The target was a nonstructural protein from unclassified Microviridae, possibly a single domain of it.

Target sequence: MSKKVIVTVRDTKAEAYFSPLFVRSKGEAIRSFADEVNNKDNSIIGQHPEDFHLVYLGTFDEGTAQFELADAPVALARGLDLVRSTE

Starting binder sequence: SLSKKEIKREMKKLKEELVEIVRKYRSSREEMVEKMLELIEKMNLSKEVKEELKKALRKAAKEIPEHDELGFFRKFMQEMKKIEKRALAKA

In silico complex, binder last:
């Protein structure tokens, strides 16, 4: 019933992932990632949005402590696609 | 003392090199902080500014969980911007 979504960010240049994060939904993850992408002054993602992708890893059930992991990371968003270009 | 132009140049250089440290040392907060401290010491900035930067770095590293690499970097960059603003006001 209460499941957390597990996401991370892939650094495509370093070919590595940041530590996984638990969020309430994919939508929340995408919104948070978009905020990081557009924080050009303080975020490493915002400074190089072309290098970073948001990916989905699976779920964690808070009632059973069980993970249900995807077979492989699933792309949710590319940083470059979330850059806000209009004032 | 350093001019405003020199301070801005050094802070920009510092920011660029900090990004590379995070990308290279992301797996170890301790090693990442060590490299960042070494970098700060090499900058052409006043002793006061260097100590403010080191203090802000250690505080961010203590307050932000190790698994939150992005939050750690964001917090330190926010403090760096405040330190830069104060340094420019005194120049």
């Amino acid at each position: 019933m209460s499941k957390k979504v597990i996401v991370t960010v892939r650094d495509t240049k370093a070919e590595a992932y940041f530590s996984p994060l638990f969020v309430r939904s994919k939508g929340e993850a995408i919104r948070s990632f978009a905020d990081e992408v557009n924080n050009k002054d303080n975020s490493i993602i915002g400074q190089h949005p072309e290098d970073f992708h948001l990916v989905y890893l699976g779920t964690f059930d808070e009632g059973t402590a069980q993970f249900e992991l995807a077979d492989a990371p699933v792309a949710l968003a590319r940083g470059l696609d979330l850059v806000r270009s209009t004032e | 003392s350093l001019s405003k132009k020199e301070i801005k140049r050094e802070m920009k250089k510092l920011k660029e090199e900090l990004v590379e440290i995070v990308r290279k040392y992301r797996s170890s907060r301790e090693e990442m902080v060590e490299k960042m401290l070494e970098l700060i010491e090499k900058m052409n900035l006043s002793k006061e500014v260097k100590e403010e930067l080191k203090k802000a770095l250690r505080k961010a590293a203590k307050e932000i969980p190790e698994h939150d690499e992005l939050g750690f970097f964001r917090k330190f960059m926010q403090e760096m911007k405040k330190i830069e603003k104060r340094a420019l006001a005194k120049a």

All structures here were modelled, and every outcome is a prediction drawn from the modelled interface rather than a measurement.

## Variant 1: R26I

R26I, in the binder loop after helix 1, came out ahead of the starting design in the prediction and became the reference. The arginine had formed a salt bridge with target D11 and rested against target F18. Isoleucine gave up the bridge but kept F18, an aromatic partner suited to a hydrophobic side chain. Elsewhere, binder R23 picked up target F52, L70 reached target E36, and F73 touched target N42 while binder Q78 left it. Binder R23 already paired with D11, so the lost bridge may have been dispensable.

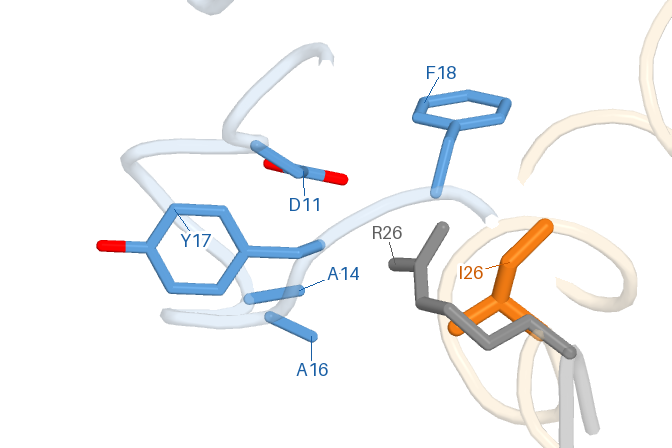
R26I near target D11, A16, Y17 and F18, with the old side chain in gray, the new one in orange and target residues in blue. Each close-up shows one of several predicted models, with close polar atoms joined by dashes; the discussion ignores those that don't recur across predictions.

## Variant 2: R23Y

R23Y, in binder helix 1, ranked far lower than the reference. The arginine had bridged to target D11 and D51 while lying against I44 and F52. With tyrosine, the binder could not be placed reliably. An aromatic ring offers packing surface but no positive charge, which this acidic site probably needed.

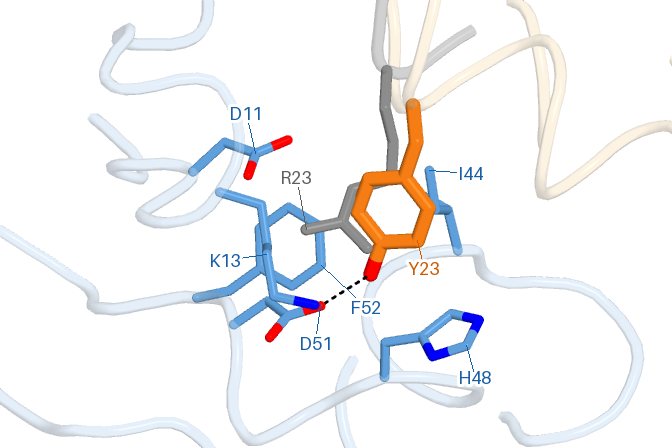
R23Y beside target D11, I44, D51 and F52.

## Variant 3: E69R

E69R, in binder helix 4, brought a large predicted loss. The glutamate had lain against target F18 and S19 and hydrogen-bonded to S19, including its backbone. No dependable pose emerged with arginine. Its side chain donates hydrogen bonds where a carboxylate accepts them, so it probably could not take over at this target loop.

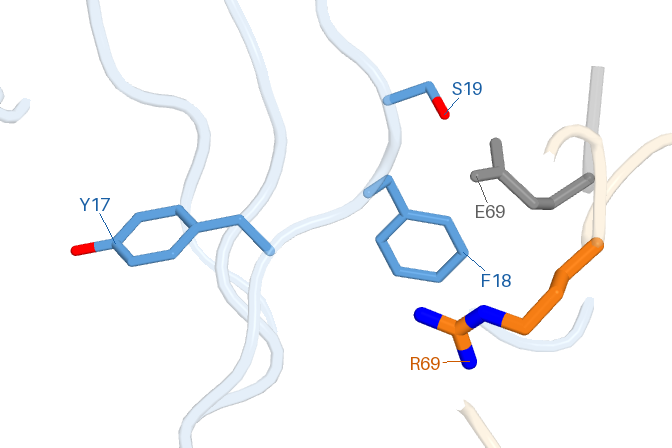
E69R near target Y17, F18 and S19.

## Variant 4: L70A

With L70A, in binder helix 4, the design was expected to be a stronger binder, and it became the reference, retaining R26I. Leucine had sat against target F18, E36 and I45, whereas alanine only grazed F18, E36 and I44. Reduced packing does not itself explain a gain, although leucine's particular shape may have fitted the space imperfectly.

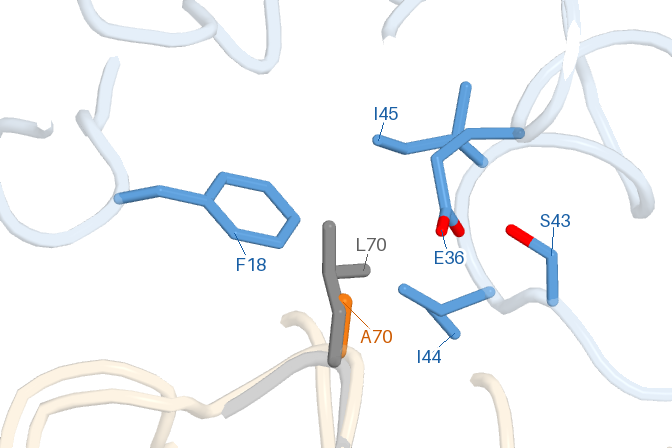
L70A among target F18, E36, I44 and I45.

## Variant 5: R23I

The R23I variant was predicted to bind much worse. The binder adopted a different pose, with the isoleucine against target G27, I30 and R31, away from arginine's partners D11, I44, D51 and F52. This suggested that the arginine helped determine where the binder sat on the target.

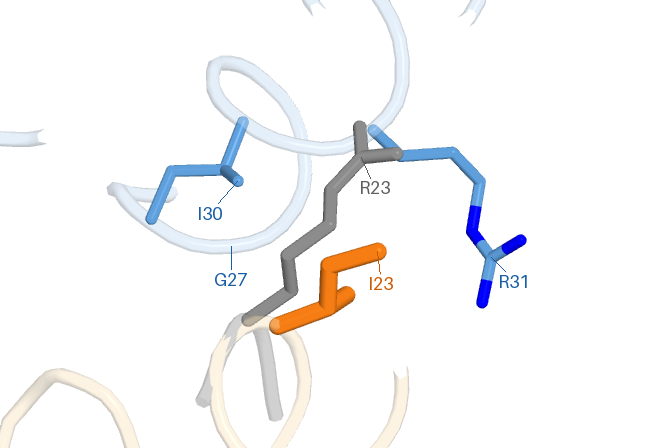
R23I near target G27, I30 and R31, with the old binder superimposed on the new pose.

## Variant 6: E16R and V19F

Together, E16R and V19F in binder helix 1 fell far behind in the prediction. Position 16 had no lasting contact with the target as either residue. Valine 19 had touched target I44 and Q47, and phenylalanine extended this to H48, but binder R23 lost its packing against target I44 and F52. The ring may have crowded the arginine, a helical turn away, though the charge reversal at 16 could also have contributed.

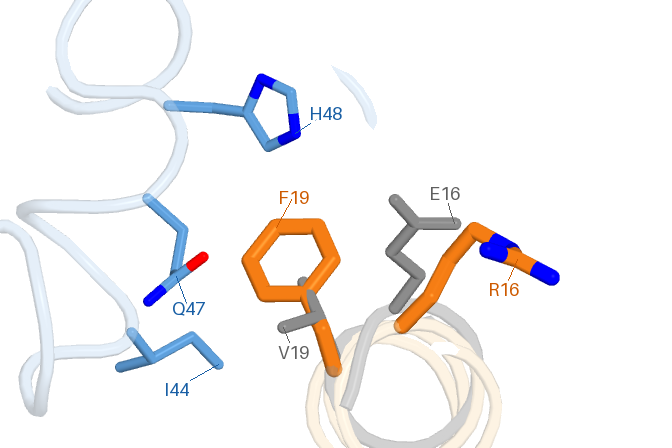
V19F and E16R, shown with target I44, Q47 and H48.

## Variant 7: R23S

A large predicted loss followed R23S. The model found no convincing placement for the binder. Serine is polar, but it is short and neutral, so it was unlikely to replace either arginine's pairing with target D11 and D51 or its packing on I44 and F52.

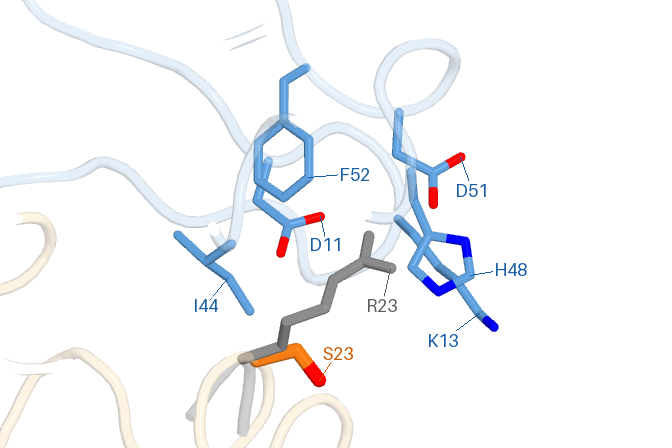
R23S superimposed on the earlier design's pose, near target D11, I44, D51 and F52.

## Variant 8: R23F

R23F was expected to make a much weaker binder. As with tyrosine, the pose was uncertain. Phenylalanine might in principle suit target I44 and F52, but it offers nothing to the carboxylates of D11 and D51 and could hinder their hydration.

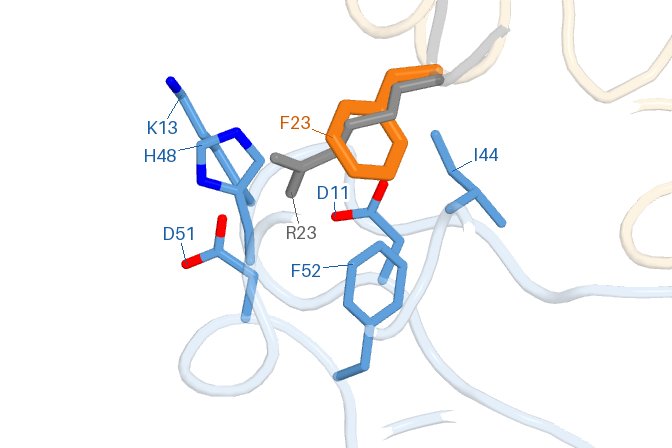
R23F overlaid on the earlier design's pose, with target D11, I44, D51 and F52.

## Variant 9: F73K

F73K, in binder helix 4, ranked well below the reference. The phenylalanine had covered target N42, S43 and I44, where a loop runs into a helix, and lysine left the complex without a reliable pose. A flexible, charged chain was probably a poor substitute for a broad ring on this uncharged stretch.

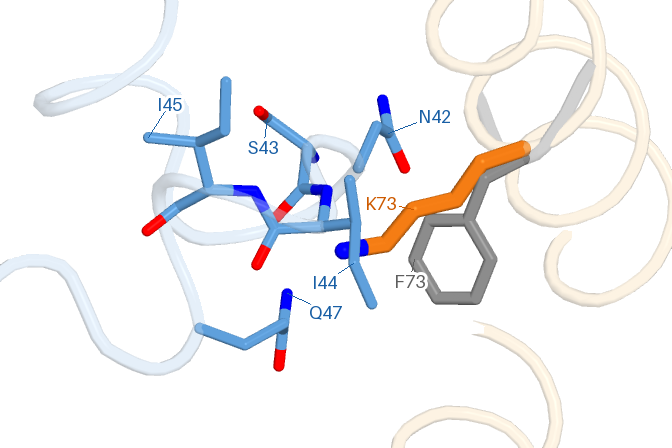
F73K placed on the earlier design's pose, beside target N42, S43 and I44.

## Variant 10: E20Q

E20Q, in binder helix 1, left the prediction essentially unchanged, and the reference stood. Glutamate had only brushed target H48, and glutamine made no persistent contact. The charge at this peripheral position appeared to matter little.

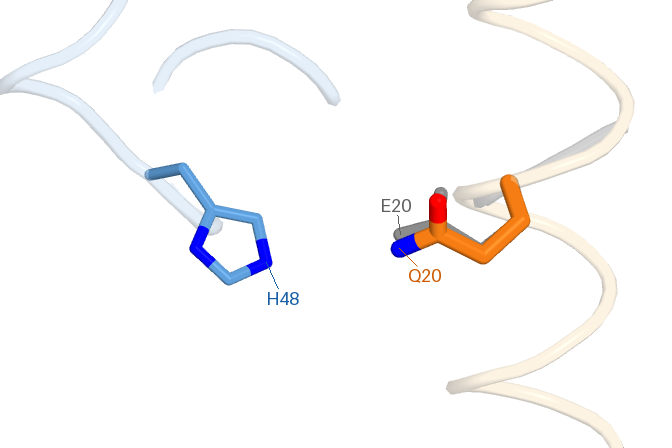
E20Q near target H48.

## Variant 11: K81Y

K81Y, in binder helix 4, came out far behind in the prediction. Lysine had formed a salt bridge with D41 in a target loop, whereas tyrosine found no stable partner. The size of the loss suggested that this charge pair was an important part of the interface.

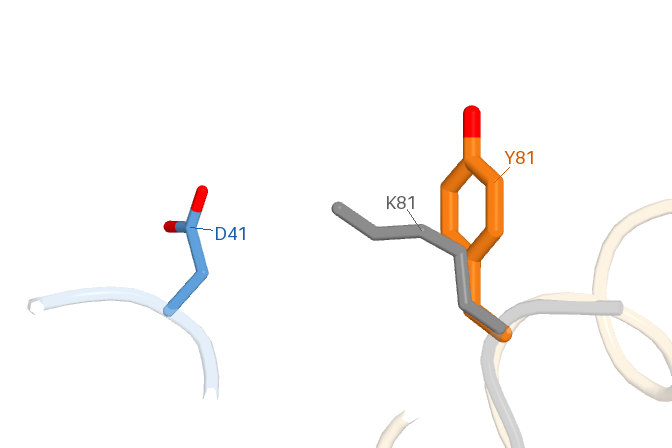
K81Y near target D41.

## Variant 12: R23T

With R23T, predicted binding was much worse. Arginine's contacts with target D11, I44, D51 and F52 gave way to an unresolved pose. Threonine combines a hydroxyl with a little hydrophobic surface, but like serine it presumably lacked the necessary reach and charge.

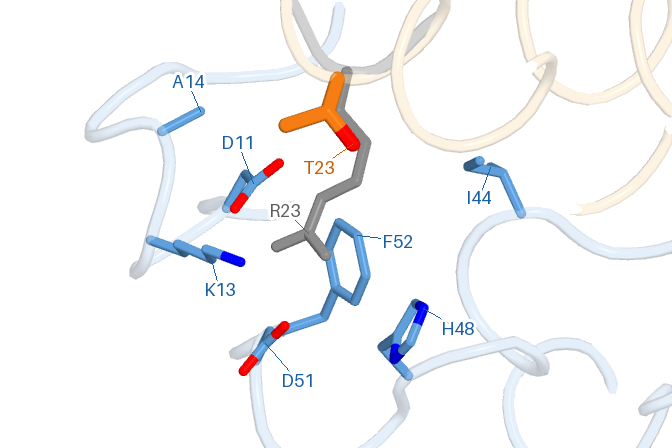
R23T laid over the earlier design's pose, near target D11, I44, D51 and F52.

## Variant 13: R74I

R74I, in binder helix 4, produced a steep predicted loss. The arginine had paired with target E36 and lain against N42, and the isoleucine variant could not be positioned with confidence. The same replacement had helped at binder position 26, but there it had an aromatic partner and the acid remained paired. Here the partners were polar, and the salt bridge was probably harder to spare.

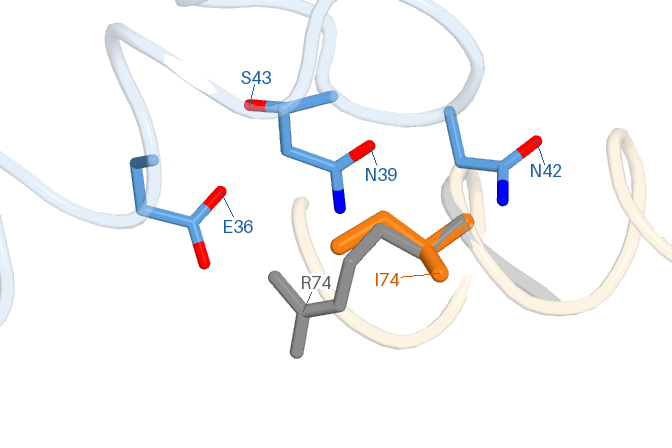
R74I superimposed on the earlier design's pose, beside target E36, N39 and N42.

## Variant 14: E69M and R74E

The combination of E69M and R74E ranked far lower. It yielded no trustworthy pose. Methionine lacks the carboxylate that had hydrogen-bonded to target S19, and glutamate at 74 would put a negative charge where arginine had paired with target E36. Either replacement could have been damaging, and their effects could not be separated.

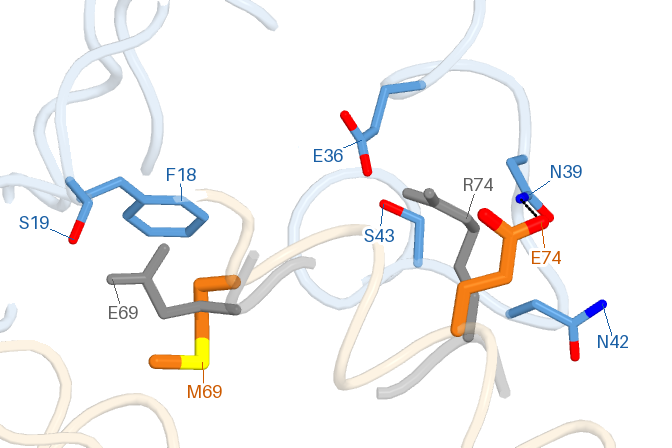
E69M and R74E, shown with target F18, S19, E36 and N42.

## Variant 15: L18I and A70I

L18I and A70I together gave a predicted gain, and both joined R26I in the new reference. Binder position 18, in helix 1, made no regular target contact before or after. At 70, isoleucine settled against target F18 and I45, where alanine had made only glancing contacts, and binder F73 also reached target Q47.

Isoleucine thus recovered the hydrophobic partners of the original leucine without its contact with target E36. Since alanine had also ranked above leucine, shape seemed more important than size. Still, neither replacement was tested alone, and L18I may have contributed through the binder's own packing.

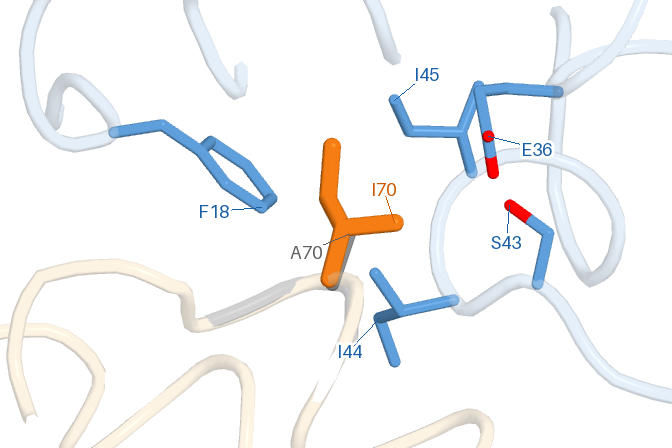
A70I among target F18, E36, I44 and I45.

## Variant 16: E69N

E69N was predicted to bind far worse than the reference. Asparagine only skimmed target F18 and lost glutamate's hydrogen bonds to S19, while binder R23 came away from target I44. An amide can form hydrogen bonds, but this shorter, neutral side chain apparently could not supply those needed here.

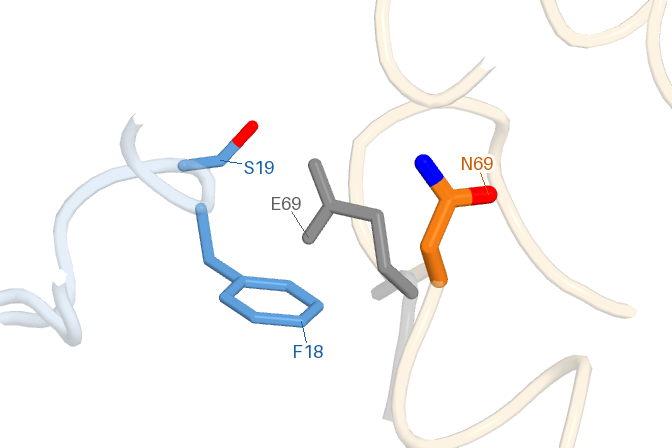
E69N beside target F18 and S19.

## Variant 17: I26F and K81E

In the prediction, I26F with K81E finished well behind. Isoleucine 26 had rested on target F18, whereas phenylalanine lay against the strand residues A16 and Y17. Lysine 81 had packed and paired with target D41 and hydrogen-bonded to N42, but glutamate put a like charge near D41. Binder E69 also lost its packing on target S19. Repulsion at 81 was a plausible cause, consistent with K81Y, but the share due to I26F remained unknown.

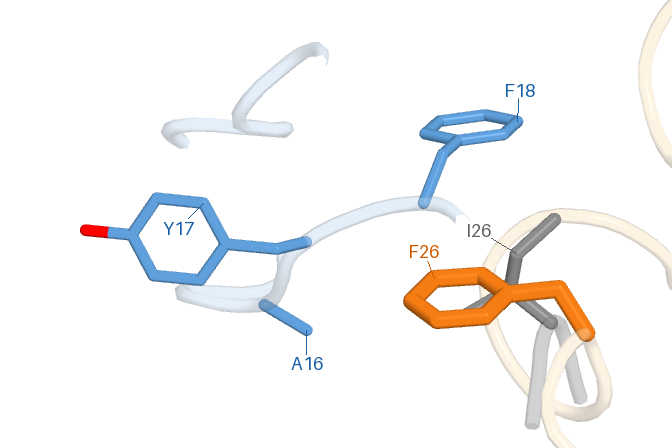
I26F near target A16, Y17 and F18.

## Variant 18: V22H and R23K

V22H with R23K, both in binder helix 1, was expected to be a far weaker binder. No well-defined pose was found. Valine had sat on target I44, which may not welcome the larger, more polar histidine. Lysine kept the positive charge, but lacks the broad guanidinium group that may have let arginine engage target D11 and D51 at once. Because the replacements came together, this did not establish whether lysine alone would serve.

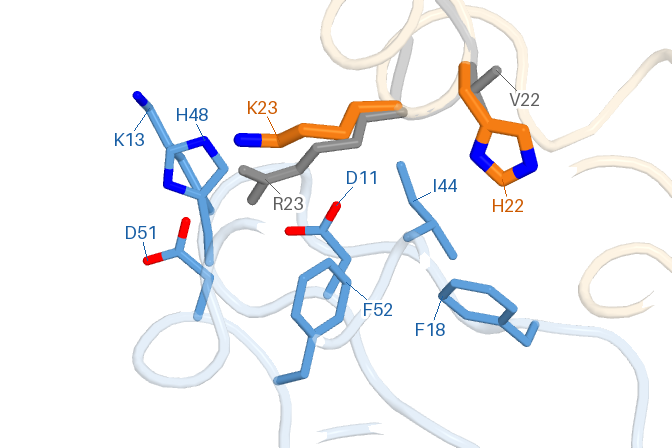
R23K and V22H overlaid on the earlier design's pose, with target D11, I44, D51 and F52.

## Variant 19: E69D

E69D led to a large predicted loss. Aspartate preserved the charge and the contact with target F18, but lost both the packing and the hydrogen bonds at S19. It is only one methylene shorter than glutamate, so the site appeared to require a carboxylate at just the right distance.

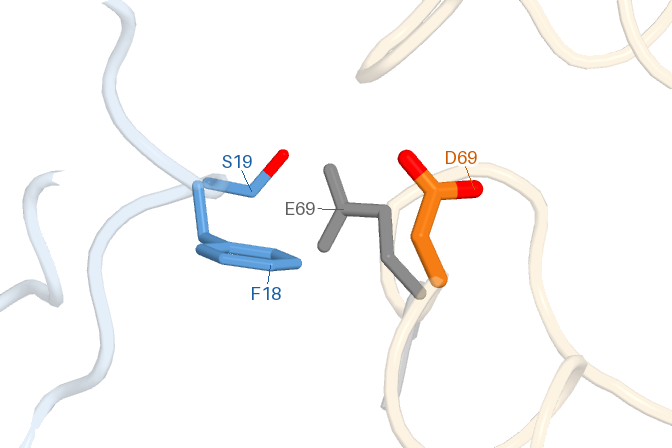
E69D beside target F18 and S19.

## The resulting design

The best design was variant 15, carrying L18I, R26I and L70I relative to the start. It ranked far higher than the starting binder, and its interface was predicted with confidence.

Final binder sequence: SLSKKEIKREMKKLKEEIVEIVRKYISSREEMVEKMLELIEKMNLSKEVKEELKKALRKAAKEIPEHDEIGFFRKFMQEMKKIEKRALAKA

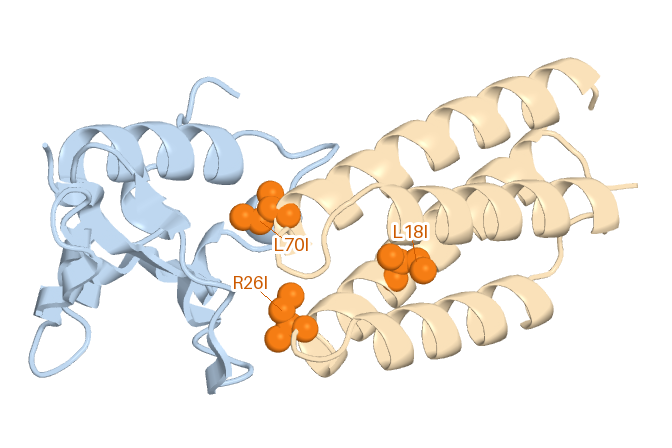
The final complex, with the target in pale blue, the binder in pale orange and side chains that differ from the start as orange spheres.

## What the predictions favor

The predictions favored well-placed charges around a hydrophobic patch formed by target F18, I44 and I45. On the binder, they called for arginine at 23 to engage target D11 and D51, glutamate at 69 to hydrogen-bond to target S19, arginine at 74 for target E36, and lysine at 81 for target D41. Every variant that altered one of these ranked far lower.

For packing, they favored binder F73 over target N42 to I44 and Q47, with isoleucine at 26 against target F18 and at 70 against F18 and I45, although the latter was only tested alongside L18I. The binder's valines at 19 and 22 rested on target I44, and larger residues there appeared only in paired replacements that lost heavily. Binder M77 against target N42 and K15 at the backbone of target D41 completed the interface but were never varied.

The changes to avoid were neutral residues at binder positions 23, 74 and 81, lysine in place of F73, a shorter or oppositely charged residue at 69, and probably acids facing target E36 or D41. The predicted gains came from adjusting the side chains around target F18 while keeping those four charged binder residues in place.